Engineer: The binder covers a mostly helical face of a bacterial hemerythrin-like domain-containing protein, along with a short loop beside it.

The target sequence is: METISNYLASDHRQCDDYFAMAEEFAAKQDWPATTASFEQFHSAMAHHFGMEEQVLFPAFERETGNTMGPTRMMRMEHEQMRDLFTHMAAAVAAQDADEYAGLSETLLIMLQQHNLKEEQVLYPMSDQALGARVPELLKQMKEAPGSAG

The starting nanobody is: QVQLVESGGGSVQAGGSLRLSCAASGSTLSDYIFGWFRQAPGKEREGVAALWVEGGATYYADSVKGRFTVSLDNAKNTVYLQMNSLKPEDTALYYCAALDFGRPVRGGRGGYNYWGQGTQVTVSA

Co-folded model of the target and the binder:
């Protein structure tokens, strides 16, 4: 049965794969491949954040009547990561392998901690709090802007 | 920082009930998501229940849903796990945990920052 937990954790794994690919090409200083793979990674992350910010987080906040809990923290971490994506894009454009590698190390730590909190706590809690609404919310996430991309 | 002390463990016959307590000190309950975990001998620690105090959202593992209830008493700064219809497979060391969602977490700790020492529950056939 498809749940918020298994659907979004699977999407985390796909994003992880794109991240690893971009890291591999940057380490080889293959800048055409790095450019393509980083854009693929960045696009996948934008889509993932979109599903959460446009569908999941508002539904959870509405269900609990509270916008000051876990989803607020996750939105703040999304903005921190968007900042990193901007700097990483600049490092790719400058073909700066050392800068990209340093930013990638920072992002990996942030992303692992972020995803752990979502997968271990927020997603399971959302599945139960949203209950019978979960299938419709999954449909909305799959239709969210950027989902094709 | 929060410190957690579990109590209320013991031995009970199958079908019986126990209530575990998790007394929190050093901060208020409203700052945290609280989790209950258990670990049976030779098995990995598993999440059993969770409560986001401010929002009231809960989580229960499938194995305990309908039998266990998490609740709180703000005046006593204490989170409870009411365990009904206990089964021998519920035998385990039970832990309380707390998460401040704005803080980093370490892998391998179930996604929670602070942990109690545990209280033993034994359910005899």
């Amino acid at each position: 049965m498809e749940t918020i937990s298994n659907y979004l954790a699977s999407d985390h794994r796909q994003c992880d794969d794109y991240f690893a690919m971009a890291e591999e090409f940057a380490a080889k200083q293959d800048w055409p491949a790095t450019t393509a793979s980083f854009e693929q990674f960045h696009s996948a992350m934008a889509h993932h954040f979109g599903m959460e910010e446009q569908v999941l987080f508002p539904a959870f906040e509405r269900e609990t009547g509270n916008t000051m809990g876990p989803t607020r923290m996750m939105r703040m971490e999304h903005e921190q990561m968007r900042d990193l994506f901007t700097h990483m894009a600049a490092a790719v454009a400058a073909q700066d392998a050392d800068e990209y590698a340093g930013l990638s190390e920072t992002l990996l730590i942030m992303l692992q901690q972020h995803n752990l909190k979502e997968e271990q706590v927020l997603y399971p809690m959302s599945d139960q709090a949203l209950g019978a609404r979960v299938p419709e919310l999954l449909k909305q996430m799959k239709e969210a802007p950027g989902s094709a991309g | 920082q929060v410190q957690l002390v579990e109590s209320g463990g013991g031995s009970v016959q199958a079908g019986g009930s126990l209530r575990l307590s998790c007394a929190a000190s050093g901060s208020t309950l409203s700052d945290y998501i609280f989790g209950w975990f258990r670990q049976a001998p030779g098995k990995e620690r598993e999440g059993v229940a969770a409560l986001w105090v401010e929002g009231g959202a809960t989580y229960y593992a499938d194995s305990v849903k309908g039998r266990f209830t998490v609740s709180l008493d703000n005046a006593k700064n204490t989170v409870y796990l009411q365990m009904n219809s206990l089964k021998p497979e519920d035998t385990a060391l039970y832990y309380c945990a707390a998460l401040d969602f704005g803080r980093p977490v370490r892998g391998g700790r179930g996604g929670y920052n602070y942990w109690g020492q545990g209280t033993q529950v034994t359910v005899s056939a």

How do they meet?

Analyst: These structures and outcomes are computational predictions, and real binding may differ. Numbering runs sequentially along each chain, with no antibody scheme. The binder's CDR2 lies across target F60, P70 and M125, CDR3 reaches M73, L116 and K117, and both CDR1 and CDR3 touch V121.

Engineer: What do the binder swaps A57I and Y112L do together?

Analyst: The modelled interface deteriorates sharply. A57 in CDR2 rests against target F60 and M125, and Y112 in CDR3 against V121, but the variant has no reliable pose. Crowding at 57 or loss of the ring at 112 could be responsible.

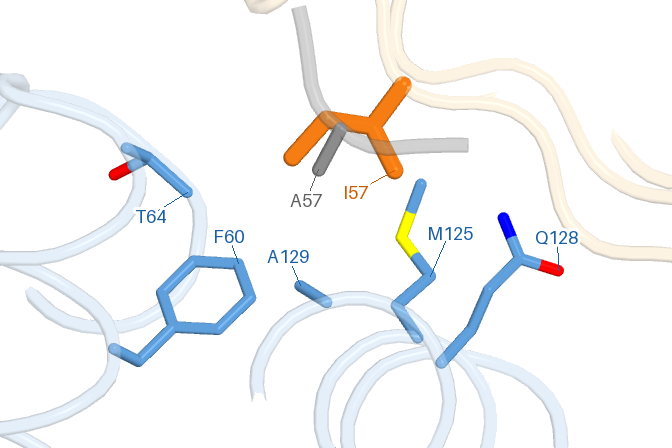
A57I near target F60, M125 and Q128, with the old side chain gray, the new one orange and target residues blue. These views use one predicted model apiece and draw its polar contacts as dashes; the text follows the consensus of the predictions, so the two can differ.

Engineer: What about I33M with L99F?

Analyst: Predicted affinity decreases steeply. I33 in CDR1 and L99 in CDR3 both lean on target V121, and after the swaps the binder cannot be placed with confidence. Both replacements are hydrophobic, so shape may be the problem, though their effects cannot be separated.

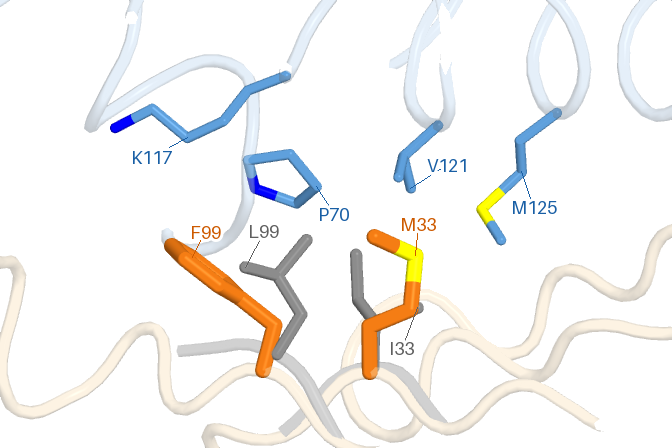
I33M and L99F laid onto the earlier pose, near target P70, K117, V121 and M125.

Engineer: And A50G with Y112H?

Analyst: That variant comes out far behind in the prediction, with no dependable pose. A50 in CDR2 only grazes target M125, while Y112 sits against V121. Glycine may loosen the backbone, or the more polar histidine may suit valine poorly.

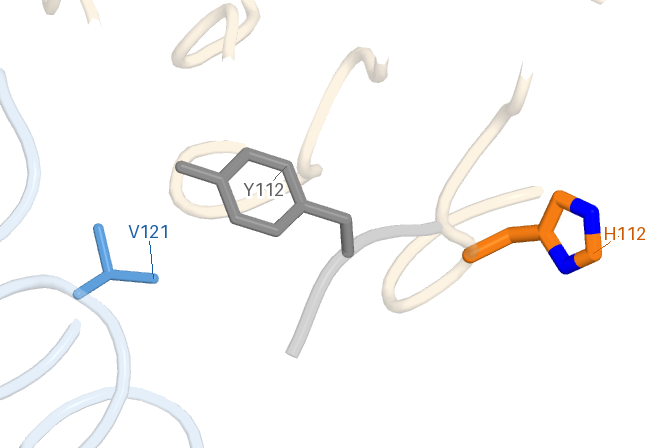
Y112H laid onto the earlier pose, beside target V121.

Engineer: How do L99T and G102K fare?

Analyst: Predicted affinity is essentially unchanged, so the starting sequence remains the working design. The pose differs, however. T99 leaves target V121 and just brushes L116. Position 102 in CDR3 trades faint contact with M73 and K117 for a backbone hydrogen bond to Q113.

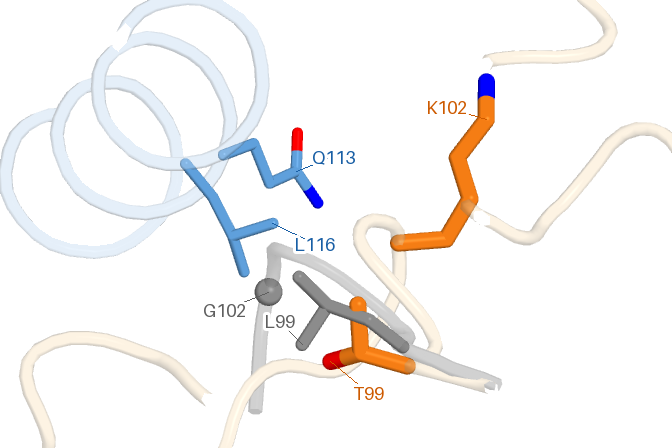
L99T and G102K near target Q113 and L116, with the old binder laid onto the new pose.

Engineer: What happens with E54T and Y59L in CDR2?

Analyst: The variant is predicted to bind much more weakly, and its placement is uncertain. E54 hardly reaches target N66, whereas Y59 lies against P124 and Q128. Losing that ring is a plausible cause, but neither swap is tested alone.

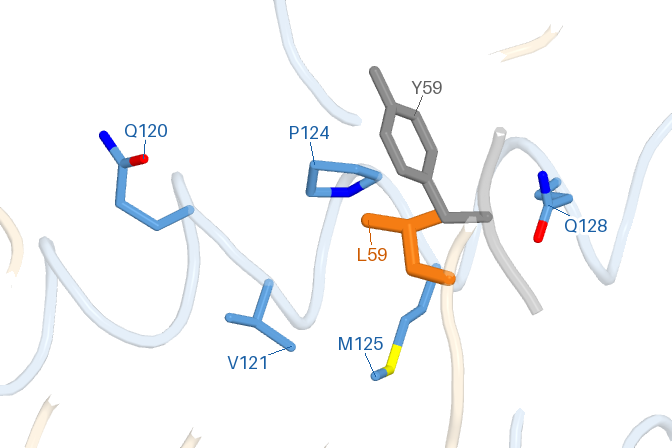
Y59L near target V121, P124, M125 and Q128.

Engineer: And Y59W?

Analyst: The modelled interface improves, and this becomes the working design. Tryptophan meets the same target residues as tyrosine, P124 and Q128. Aromatic faces sit well against proline, and the broader ring probably covers this patch more fully.

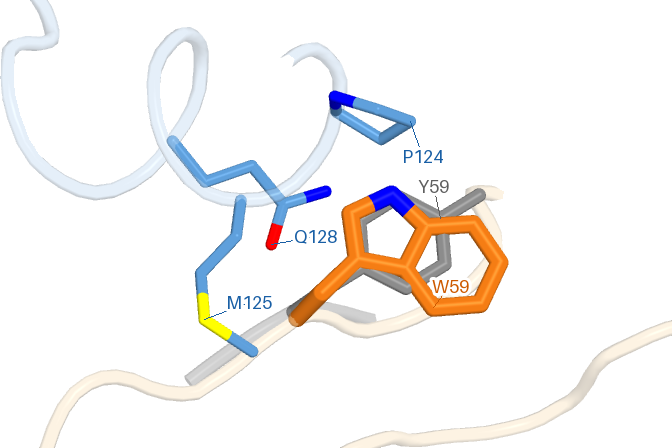
Y59W beside target P124, M125 and Q128.

Engineer: What does F101L do in CDR3?

Analyst: It is predicted to bind far worse. F101 nestles among target P70, M73, M74, K117, V121 and L122, and its backbone hydrogen-bonds to K117. With leucine, no convincing pose emerges. With the rest of the loop as it is, the ring appears to serve as an anchor.

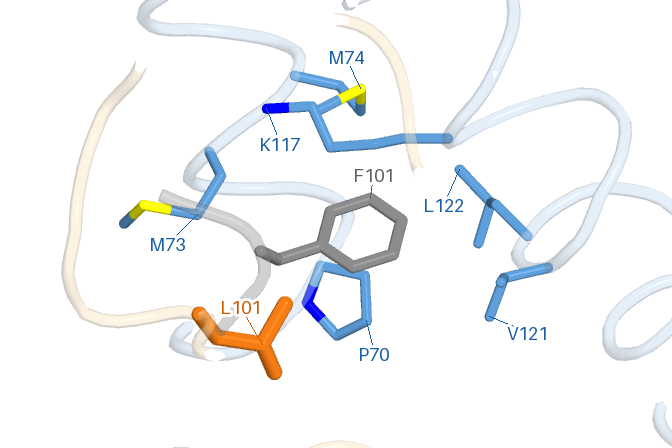
F101L laid onto the earlier pose, among target P70, M73, M74, K117, V121 and L122.

Engineer: How about G55K and T58L in CDR2?

Analyst: Predicted affinity drops a long way, and the pose becomes unreliable. G55 skims target T64 and N66, and T58 skims M125 and Q128. Such light contacts explain little, although glycine can adopt backbone angles that are difficult for lysine.

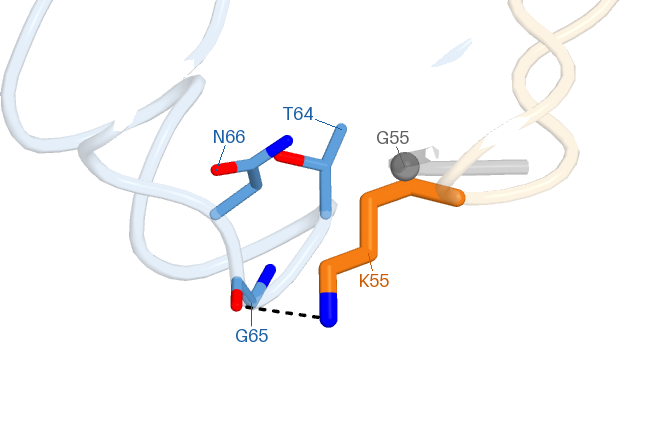
G55K beside target T64, G65 and N66.

Engineer: What comes of V105S?

Analyst: The modelled interface deteriorates severely, leaving no trustworthy pose. V105 in CDR3 presses against target Q113, L116 and K117. Serine lacks valine's methyl groups, which presumably suit the leucine and the hydrocarbon stem of the lysine in this loop arrangement.

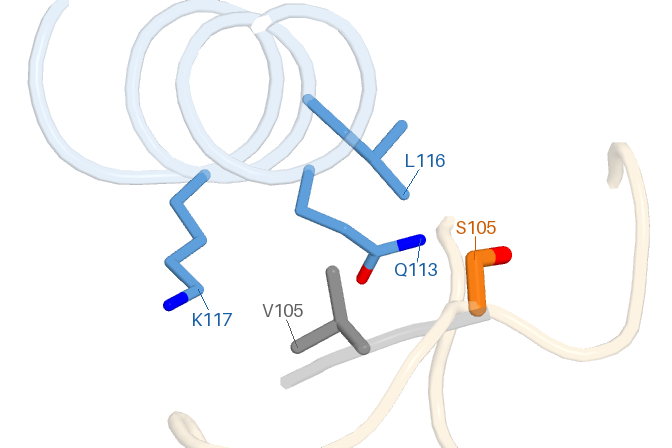
V105S near target Q113, L116 and K117.

Engineer: And Y112W?

Analyst: It is predicted to bind worse, so tyrosine stays. Both rings contact target V121, and the extra bulk finds no new partner. The contacts don't explain the decline, but no variant that replaces this tyrosine matches its parent.

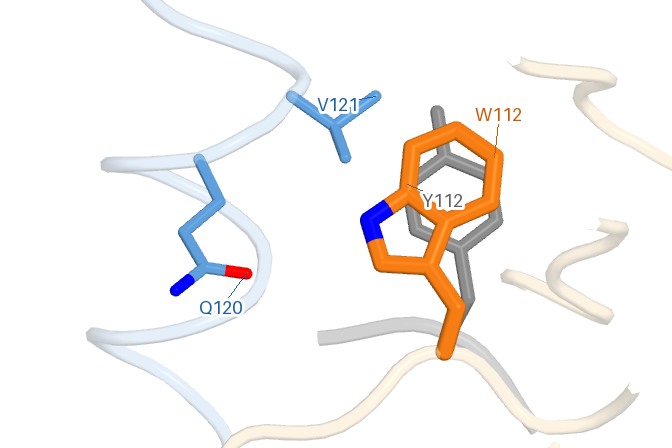
Y112W beside target Q120 and V121.

Engineer: What if F101L is combined with R106T?

Analyst: The pair comes out ahead in the prediction and joins W59 in the working design. L101 lies against target G69, P70 and M73, giving up phenylalanine's other partners and its backbone bond. Position 106 in CDR3 goes from grazing L116 to grazing Q113. Binder R103 also loses its backbone bond to K117, and V105 no longer presses on L116 and K117.

Since F101L alone has the opposite outcome, R106T makes the difference when leucine is present. Perhaps removing the long, charged arginine lets CDR3 settle differently. Its effect beside phenylalanine is unknown.

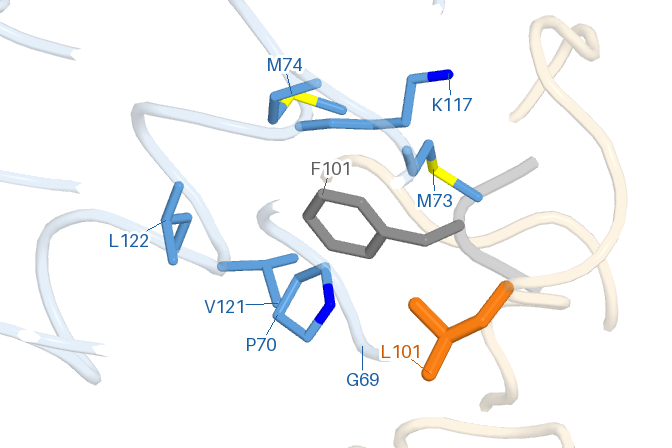
F101L near target G69, P70, M73, K117 and V121.

Engineer: How does A57M fare?

Analyst: Predicted affinity decreases, and alanine stays. A57 contacts target M125, while methionine also reaches F60, T64 and A129. Binder T58 even gains a backbone hydrogen bond to Q128, and W59 picks up M125. These added contacts don't account for the result. Fitting a larger side chain may carry a cost, which would also agree with the A57I variant.

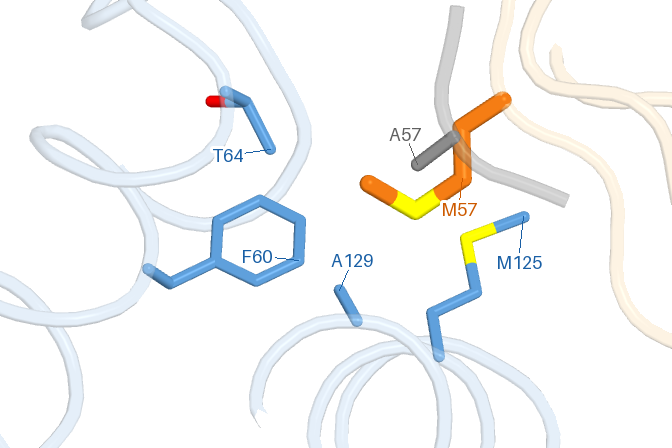
A57M among target F60, T64, M125 and A129.

Engineer: What about G102S with V105T?

Analyst: This variant is predicted to bind more tightly, and both swaps carry forward. G102 brushes target M73, whereas S102 has no lasting contact. V105 by now only skims K117, and T105 lightly meets both E77 and K117. Binder W59 gains contact with M125. Serine might steady the loop, and threonine offers those charged residues a hydroxyl while keeping valine's branched shape, but neither can take the credit alone.

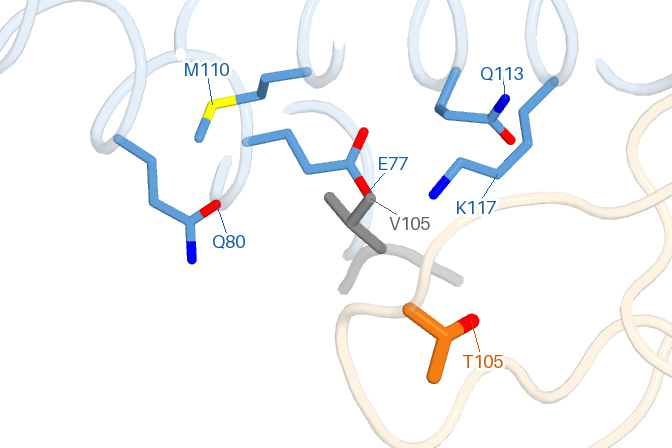
V105T near target E77, Q80, Q113 and K117.

Engineer: And G107Y in CDR3?

Analyst: The modelled interface improves, making this the working design. Glycine's backbone hydrogen bond to target Q113 disappears, and tyrosine only grazes that residue. Meanwhile, binder P104 comes to rest against M76, E77 and Q80. The benefit therefore looks indirect, with tyrosine perhaps favoring a loop shape that brings the proline onto that helix.

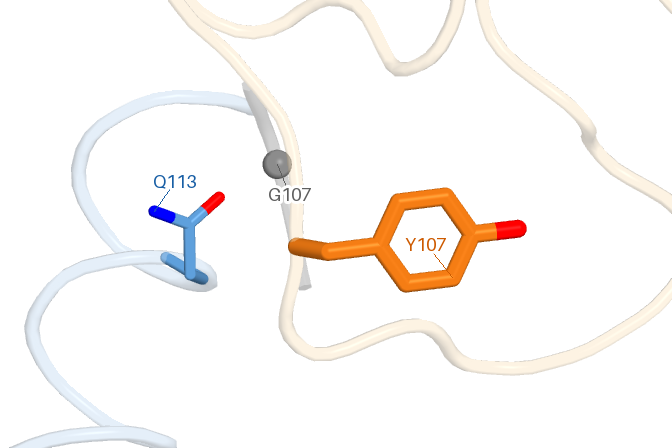
G107Y near target Q113, with the old binder laid onto the new pose.

Engineer: What does T58Y do?

Analyst: It falls far behind in the prediction, and the binder takes a different pose. T58 lightly touches target M125 and Q128, and Y58 is just as tentative against V121 and M125. The bulky ring may disturb how the neighboring CDR2 residues sit.

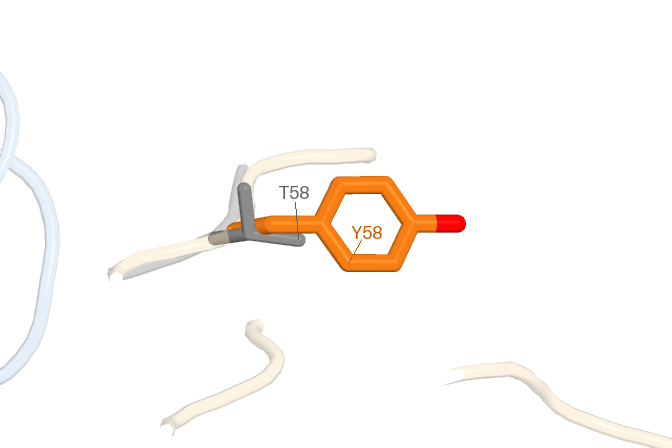
T58Y with the old binder laid onto the new pose, and no target residue close enough to draw.

Engineer: How about G55Q?

Analyst: It is predicted to bind much worse, with no reliable placement. G55 makes only faint contact with target T64 and N66, yet this swap alone is enough to upset the interface. As the G55K variant also hints, CDR2 may need glycine's flexibility or small size beside the target's loop.

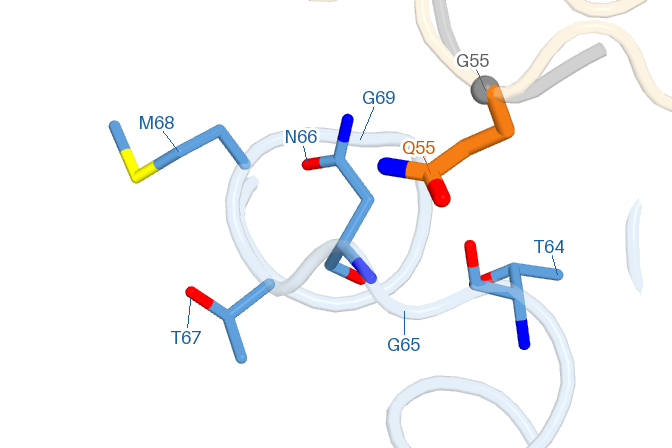
G55Q laid onto the earlier pose, beside the target stretch from T64 to G69.

Engineer: And L99T on its own?

Analyst: Predicted affinity decreases greatly, so leucine stays. L99 now rests against target M73, K117 and V121, while threonine holds no stable contact. The pose shifts, binder P104 loses M76 and Q80, and T105 loses a backbone hydrogen bond to K117. Leucine seems to support this arrangement of CDR3. The earlier, neutral result with L99T involves G102K and another pose, so it need not transfer here.

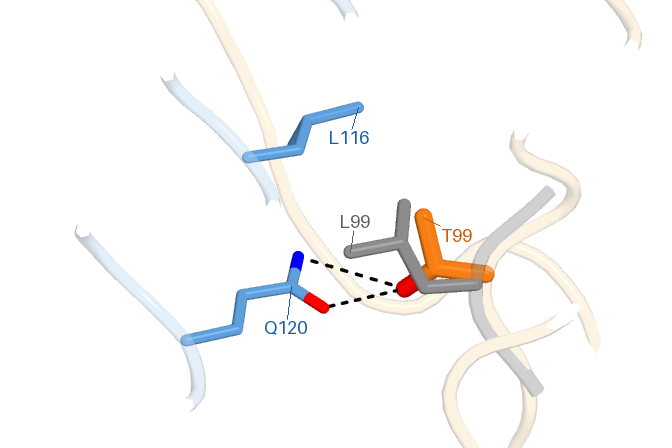
L99T near target L116 and Q120, with the old binder laid onto the new pose.

Engineer: Which design is best overall?

Analyst: The one carrying Y59W, F101L, G102S, V105T, R106T and G107Y. It is predicted to bind far better than the start, and its modelled interface is a confident one.

Its sequence is: QVQLVESGGGSVQAGGSLRLSCAASGSTLSDYIFGWFRQAPGKEREGVAALWVEGGATWYADSVKGRFTVSLDNAKNTVYLQMNSLKPEDTALYYCAALDLSRPTTYGRGGYNYWGQGTQVTVSA

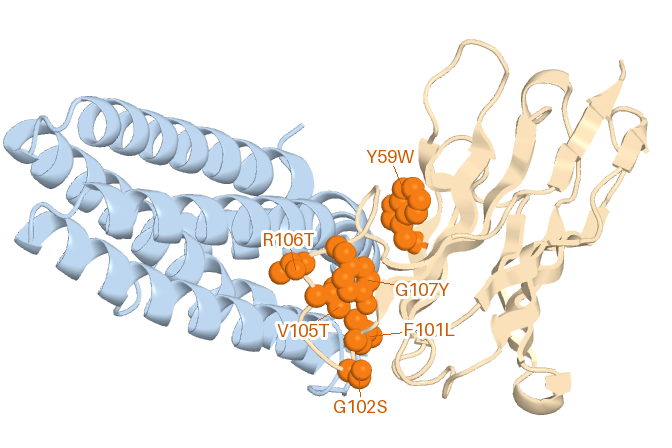
The whole final complex, with the target pale blue, the binder pale orange and side chains that differ from the start as orange spheres.

Engineer: So what does this target want from a binder?

Analyst: The predictions favor hydrophobic cover over target P70, M73, V121 and M125. Aromatic residues provide it in CDR2, where W52 spans F60, the N66 and G69 loop, P70 and M125, and W59 covers P124, M125 and Q128. Binder I33, L99 and Y112 gather around target V121, while L101 lies over G69, P70 and M73, a leucine favored only together with T106.

Around that core, binder P104 meets target M76, E77 and Q80, and T106 meets M110. Hydrogen bonds tie T105 to target K117 and the backbone of framework residue Y60 to Q128. Tyrosine is favored over glycine at binder position 107, apparently for its effect on the loop.

The predictions argue against enlarging binder G55, A57, T58 or Y112, and against putting a small polar residue at 99 in this pose. They also argue against shrinking a CDR3 side chain that is pressed against the target without considering its neighbors, since the same swap can fare very differently once the loop around it changes.